# Mutating a nanobody against a heavy-metal-associated domain

The target was a heavy-metal-associated domain-containing protein from Alkalihalobacillus.

Target sequence: MGILIERMCGVEERCEMVEETTIAIKGMTSYQCHSTIRSALLDLAGVFAVEIYLDEEKGVITYDENKVSINELTSLIQRKGYDVE

Starting nanobody, numbered sequentially rather than by an antibody scheme: QVQLVESGGGLVQAGGSLRLSCAASGRTFSAARAGWFRQAPGKEREFVAVVSFRYGSIDYAHSVKGRFTISRDNAKNTVYLQMNSLKPEDTAVYYCAVYASKSSGLRLLYWGQGTQVTVSS

In silico complex, binder last:
Amino acid sequence: MGILIERMCGVEERCEMVEETTIAIKGMTSYQCHSTIRSALLDLAGVFAVEIYLDEEKGVITYDENKVSINELTSLIQRKGYDVE
Amino acid sequence: QVQLVESGGGLVQAGGSLRLSCAASGRTFSAARAGWFRQAPGKEREFVAVVSFRYGSIDYAHSVKGRFTISRDNAKNTVYLQMNSLKPEDTAVYYCAVYASKSSGLRLLYWGQGTQVTVSS
């Protein structure tokens, strides 16, 4: 037997691998912006979590890269009227 | 080893309420977030609600806002989903989910076997 690849999940665990990305979002001036962006992203298939940091002008998104791309995430934010760097 | 067990599902009339529970057991780790997903027959699993343990933020899918409430009980290591004003469209298997990292740096979403919720008209 060669080198065994460790299982991503243990026996009897139900899990899947997820990705995390940080996107710079300019123009967020209120808590209403925060709620609008978070809700829109969470409606996309494959997005599992969104944390928006107004003071740091960024969003941290947890997602399945096989269902949604970074380009789709950034395009949605831009369609809501915010700049993405 | 992490195991998640959902309970509280069942059959309910439209307009009714149910409270789902999710108990976590097994190896301890710092979970970043916990939440709920659901899957109706013939559809993909969809997001319902999430709570961040680190920042305390809570969010919901548009379809459940104002009707569903996520909460937690840290002493019992349990997450809840209170579902009010249920509609037939809420019929699905509901899965609890936990977001965590392994020491290898791998980011994982864990979930249980699910609990059936059926809303009759």

All structures and binding outcomes here were computed, not measured.

## Trial 1: Tyr99 to Ile and Gly105 to Arg

Together, these CDR3 mutations improved predicted binding. Tyr99 had packed against the target's Phe48, Ala49 and Thr62 and hydrogen-bonded to the Phe48 backbone. The smaller, nonpolar Ile kept only the packing on Phe48 and Thr62. Arg105 formed a backbone-to-backbone hydrogen bond with the target's Glu20, where Gly had made no steady contact. Either mutation could have helped, and both were carried forward.

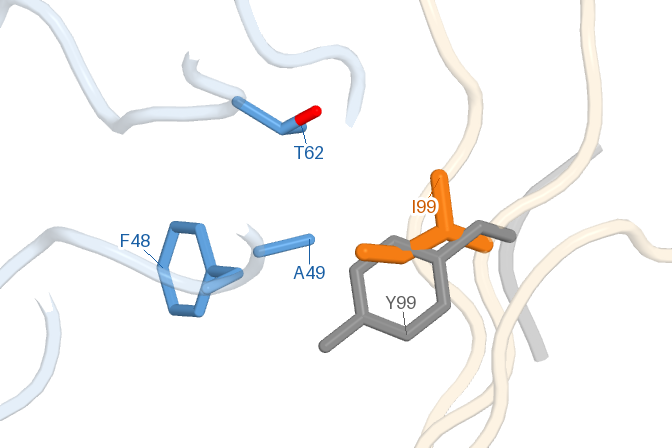
Tyr99 to Ile beside the target's Phe48, Ala49 and Thr62, with the old side chain gray, the new one orange and target residues blue. These views use one predicted model apiece and draw its polar contacts as dashes; some don't hold up in repeat predictions, and the text doesn't count them.

## Trial 2: Arg107 to Asn and Leu109 to Arg

Predicted binding fell sharply with this CDR3 pair, and no reliable bound arrangement emerged. Arg107 had formed a salt bridge with the target's Glu20, which neutral Asn cannot do. Leu109 had rested against the target's Glu16, Val18 and Phe48, a largely nonpolar patch probably ill suited to Arg. Both mutations were discarded.

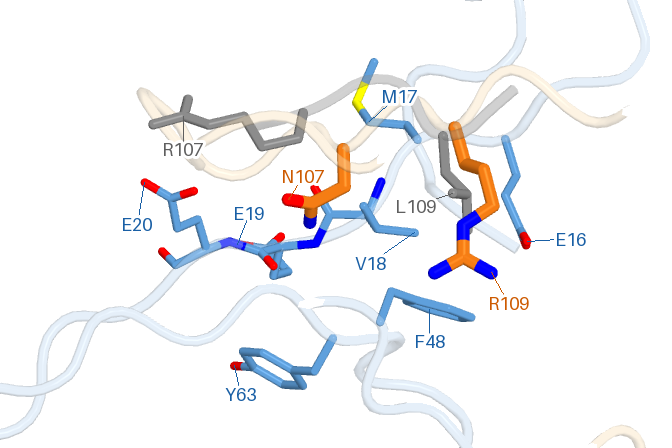
Arg107 to Asn and Leu109 to Arg, laid onto the earlier pose near the target's Glu16, Val18, Glu20 and Phe48.

## Trial 3: Ile99 to Val and Tyr110 to Glu

These CDR3 mutations greatly reduced predicted binding and left the complex uncertain. Val offered less surface than Ile for the target's Phe48 and Thr62. Glu replaced a ring that had packed on the target's Cys15, and may have been repelled by that acidic stretch. Neither was kept.

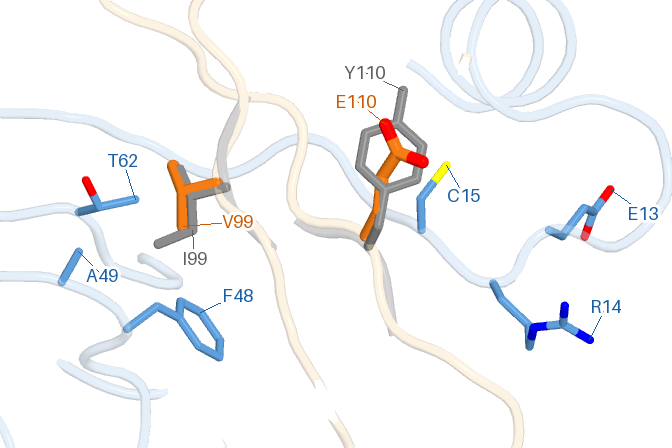
Ile99 to Val and Tyr110 to Glu, with the target's Glu13, Cys15, Phe48 and Thr62.

## Trial 4: Leu108 to Val

Shortening this CDR3 side chain reduced predicted binding severely, leaving no dependable model of the complex. Leu108 had packed against the target's Met8 and Met17. Val is also hydrophobic, but it branches closer to the backbone and may not have reached the methionines. Leu stayed.

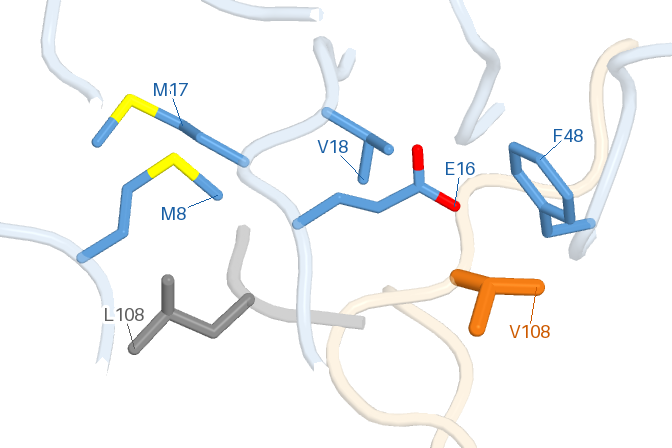
Leu108 to Val, laid onto the earlier pose beside the target's Met8 and Met17.

## Trial 5: Ser52 to Val and Tyr110 to Leu

Predicted binding was reduced, and the pair was dropped. In CDR2, Val52 packed on the target's Glu51, which Ser had only grazed, while Leu110 preserved the packing on the target's Cys15. However, the nanobody's Gln1 and Val2 lost contact with the target's Glu13, suggesting that Tyr110 may have helped seat the nanobody's N-terminus.

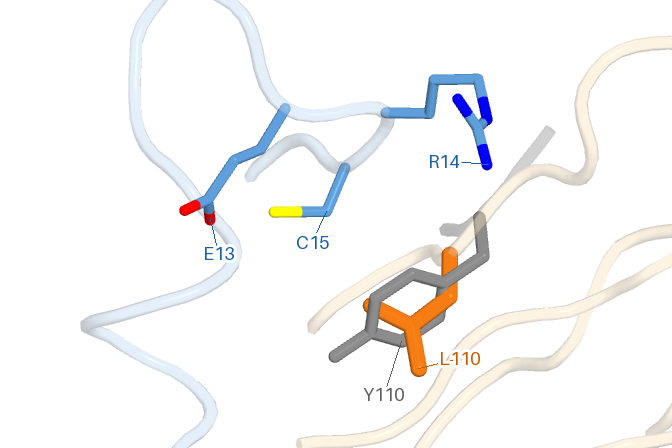
Tyr110 to Leu near the target's Glu13, Arg14 and Cys15.

## Trial 6: Ser57 to Lys

This CDR2 mutation left predicted binding essentially unchanged. Ser57 had only brushed the target's Arg38 and Glu51, and Lys merely brushed Arg38. The position seemed too peripheral for the added charge to matter, and Ser was retained.

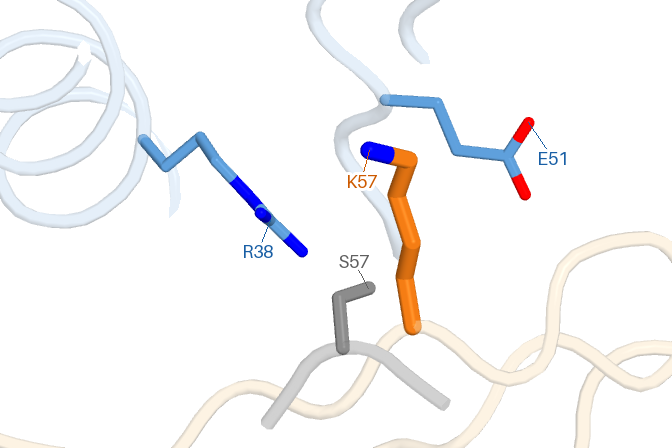
Ser57 to Lys near the target's Arg38 and Glu51.

## Trial 7: Lys102 to Ser and Tyr110 to Asp

A large reduction in predicted binding followed these CDR3 mutations, with no convincing placement on the target. Lys102 had been in only faint contact with the target's Met17. Asp110, like Glu earlier, traded the ring on the target's Cys15 for a negative charge near several glutamates. Repulsion was plausible, though losing the lysine could also have contributed. Both were rejected.

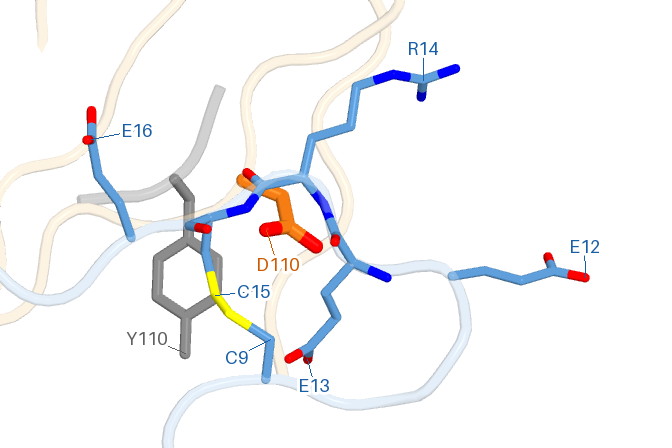
Tyr110 to Asp, laid onto the earlier pose near the target's Glu12, Glu13, Cys15 and Glu16.

## Trial 8: Arg33 to His and Asp59 to Asn

Predicted binding improved with this pair. In CDR1, His33 kept the packing on the target's Ala49 and Glu51 but gave up Arg's salt bridge to Glu20. In CDR2, Asn59 exchanged a salt bridge with the target's Arg38 for a hydrogen bond, still packing on Arg38 and Leu42. The nanobody's Arg105 also lost its backbone bond to the target's Glu20.

These contacts did not explain the gain, although neutral groups generally shed water more easily than charged ones. Both mutations joined the best design so far.

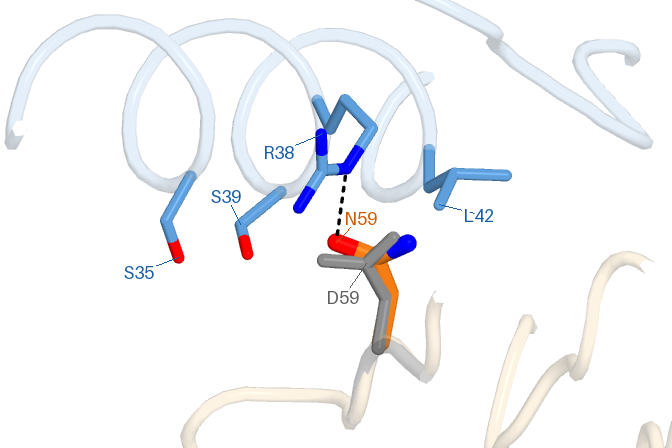
Asp59 to Asn beside the target's Ser35, Arg38, Ser39 and Leu42.

## Trial 9: Ala100 to Pro

Proline at this CDR3 position improved predicted binding and was carried forward. Neither Ala nor Pro touched the target steadily, but other contacts shifted. The nanobody's Lys102 gained a salt bridge with the target's Glu20, Arg54 packed on the target's Tyr53, and Tyr110 reached the target's Glu13. The nanobody's His33 and Arg107 lost some packing. Because proline restricts the backbone, it may have held the loop in a favorable shape.

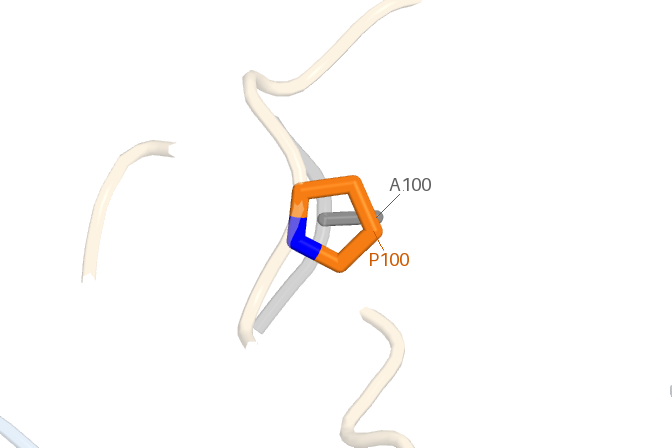
Ala100 to Pro, with no target residue close enough to be drawn.

## Trial 10: Val50 to Phe

Enlarging the nanobody's Val50, in CDR2, reduced predicted binding substantially. Phe kept Val's contact with the target's Leu42 and added Ala49. Elsewhere, the nanobody's Arg54 lost its packing on the target's Tyr53, while Leu109 and Trp111 lost contacts with the target's Glu16. The ring may have wedged the surfaces apart. Val remained.

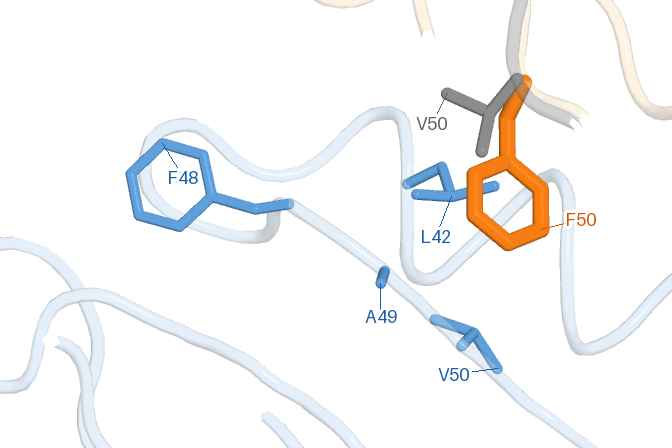
The nanobody's Val50 to Phe mutation beside the target's Leu42, Phe48 and Ala49.

## Trial 11: Leu109 to Phe

Predicted binding dropped steeply, so Leu was kept. Like Leu, Phe made a backbone hydrogen bond with the target's Glu16 and packed on Glu16, Val18 and Phe48. But the nanobody's framework Phe37 lost contact with the target's Phe48, and its Arg45 came near the target's like-charged Lys67. The larger side chain probably displaced its neighbors.

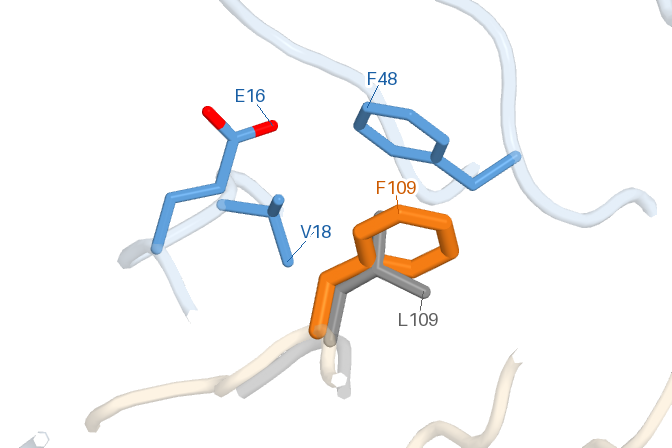
Leu109 to Phe against the target's Glu16, Val18 and Phe48.

## Trial 12: Leu109 to Ala

With Ala here, predicted binding was greatly reduced. The backbone bond to the target's Glu16 survived, but the packing on Glu16, Val18 and Phe48 disappeared, and CDR2 lost contacts with the target's Leu42 and Tyr53. Backbone pairing apparently could not make up for an underfilled patch, and the mutation was set aside.

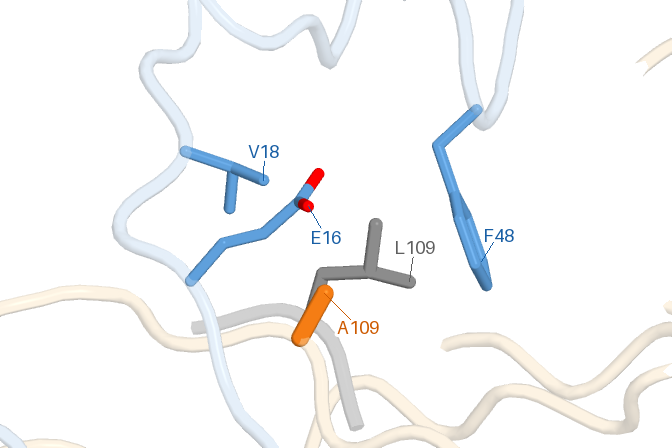
Leu109 to Ala facing the target's Glu16, Val18 and Phe48.

## Trial 13: Leu106 to Arg and Leu109 to Ala

This CDR3 combination reduced predicted binding by a wide margin and was not adopted. Arg106 packed on the target's Met17, as Leu had. Ala109 kept its backbone bond and touched the target's Phe48, but lost the packing on Glu16 and Val18. Since Ala109 alone had caused a large drop, Arg106 could not be judged, beyond failing to compensate.

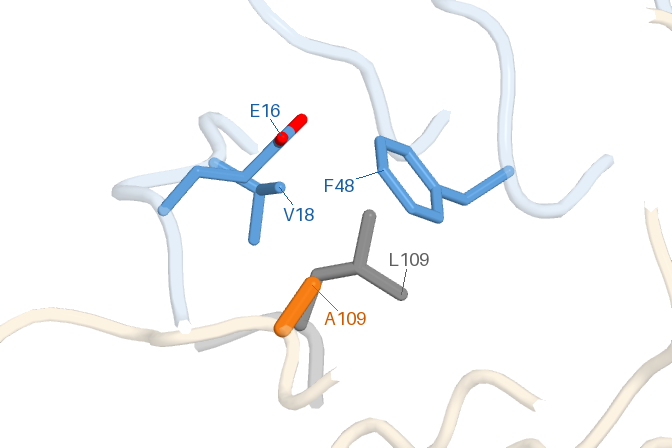
Leu109 to Ala in the double mutant, near the target's Glu16, Val18 and Phe48.

## Trial 14: Ser52 to Lys and Tyr110 to His

The pair brought a major loss of predicted binding and no trustworthy complex. Ser52 had hydrogen-bonded to the target's Glu51, and Lys may have been too long there despite its complementary charge. His110 offered a smaller, more polar ring where Tyr had packed on the target's Glu13 and Cys15. Neither went forward.

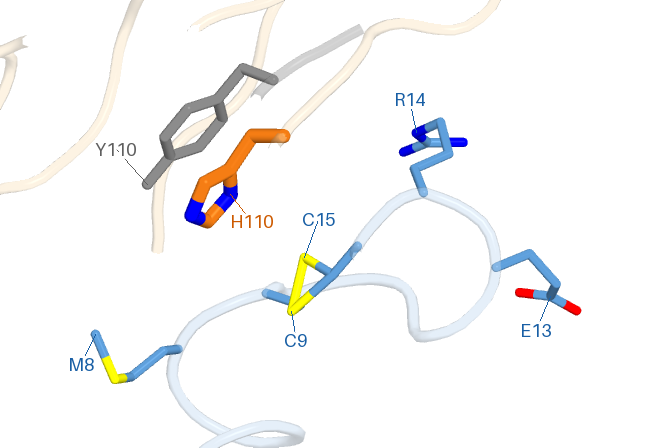
Tyr110 to His near the target's Glu13, Arg14 and Cys15.

## Trial 15: Leu109 to Ile

Predicted binding was about the same with Ile. It reproduced Leu's backbone bond to the target's Glu16 and its packing on Glu16, Val18 and Phe48, although CDR2 lost some contacts. Alongside the Phe and Ala results, this suggested a site suited to a medium-sized aliphatic side chain. The best design so far kept Leu.

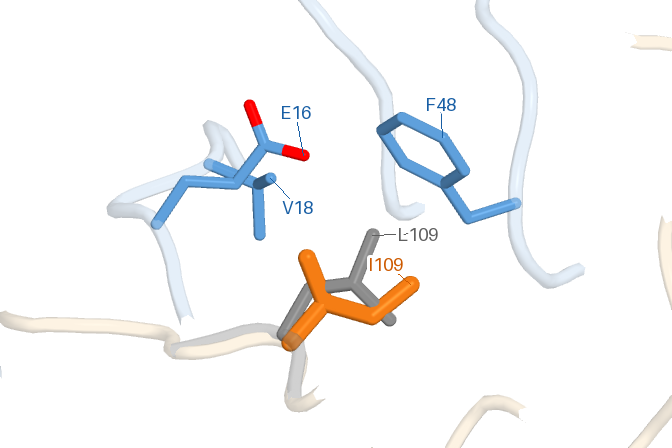
Leu109 to Ile against the target's Glu16, Val18 and Phe48.

## Trial 16: Lys102 to Tyr

Tyrosine here reduced predicted binding and was not retained. Lys102 had formed a salt bridge with the target's Glu20, whereas Tyr found no steady partner. The nanobody's Arg54 also lost its hold on the target's Tyr53. The positive charge had probably helped secure CDR3.

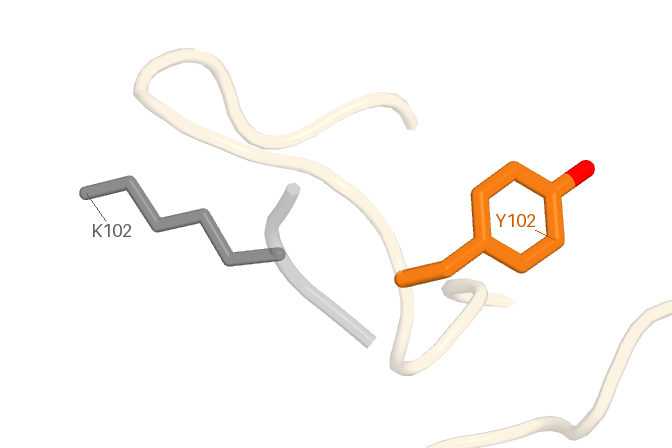
Lys102 to Tyr, with the old binder laid onto the new pose and no target residue close enough to be drawn.

## The final design

The best design came from trial 9 and carried Arg33 to His, Asp59 to Asn, Tyr99 to Ile, Ala100 to Pro and Gly105 to Arg. Its predicted binding was greatly improved over the start, with moderate confidence in the modelled interface.

Final sequence: QVQLVESGGGLVQAGGSLRLSCAASGRTFSAAHAGWFRQAPGKEREFVAVVSFRYGSINYAHSVKGRFTISRDNAKNTVYLQMNSLKPEDTAVYYCAVIPSKSSRLRLLYWGQGTQVTVSS

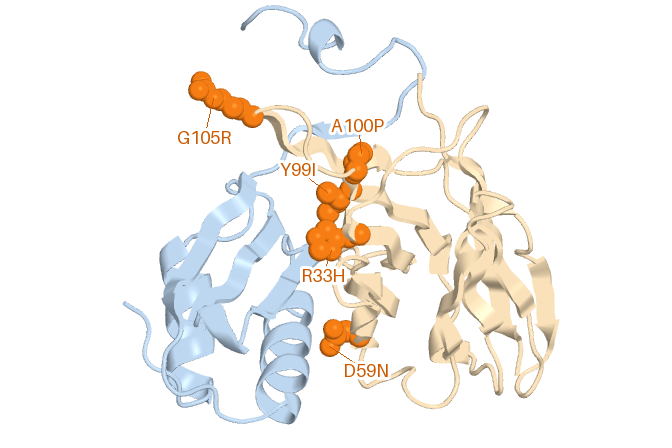
The final complex, with the target pale blue, the nanobody pale orange and the mutated side chains shown as orange spheres.

## What this target wants

The predictions favored backbone pairing of the nanobody's Arg107, Leu109 and Trp111 with the target's Val18, Glu16 and Arg14, supported by well-fitted hydrophobic side chains. Nanobody position 109 did best with Leu or Ile against the target's Val18 and Phe48, and position 108 with Leu against the target's Met17. Lys102 and Arg107 supplied positive charge for the target's Glu20, while Pro100 appeared to help indirectly.

On the target's helical side, the predictions favored the nanobody's compact Val50 against Leu42. The pairs His33 with Asn59 and Ile99 with Arg105 each helped, without individual credit.

The predictions argued against Phe at nanobody position 50, Val at 108, Phe or Ala at 109, and Tyr at 102. They also favored keeping Tyr110 and avoiding acidic residues there, though every replacement for it came with a second mutation.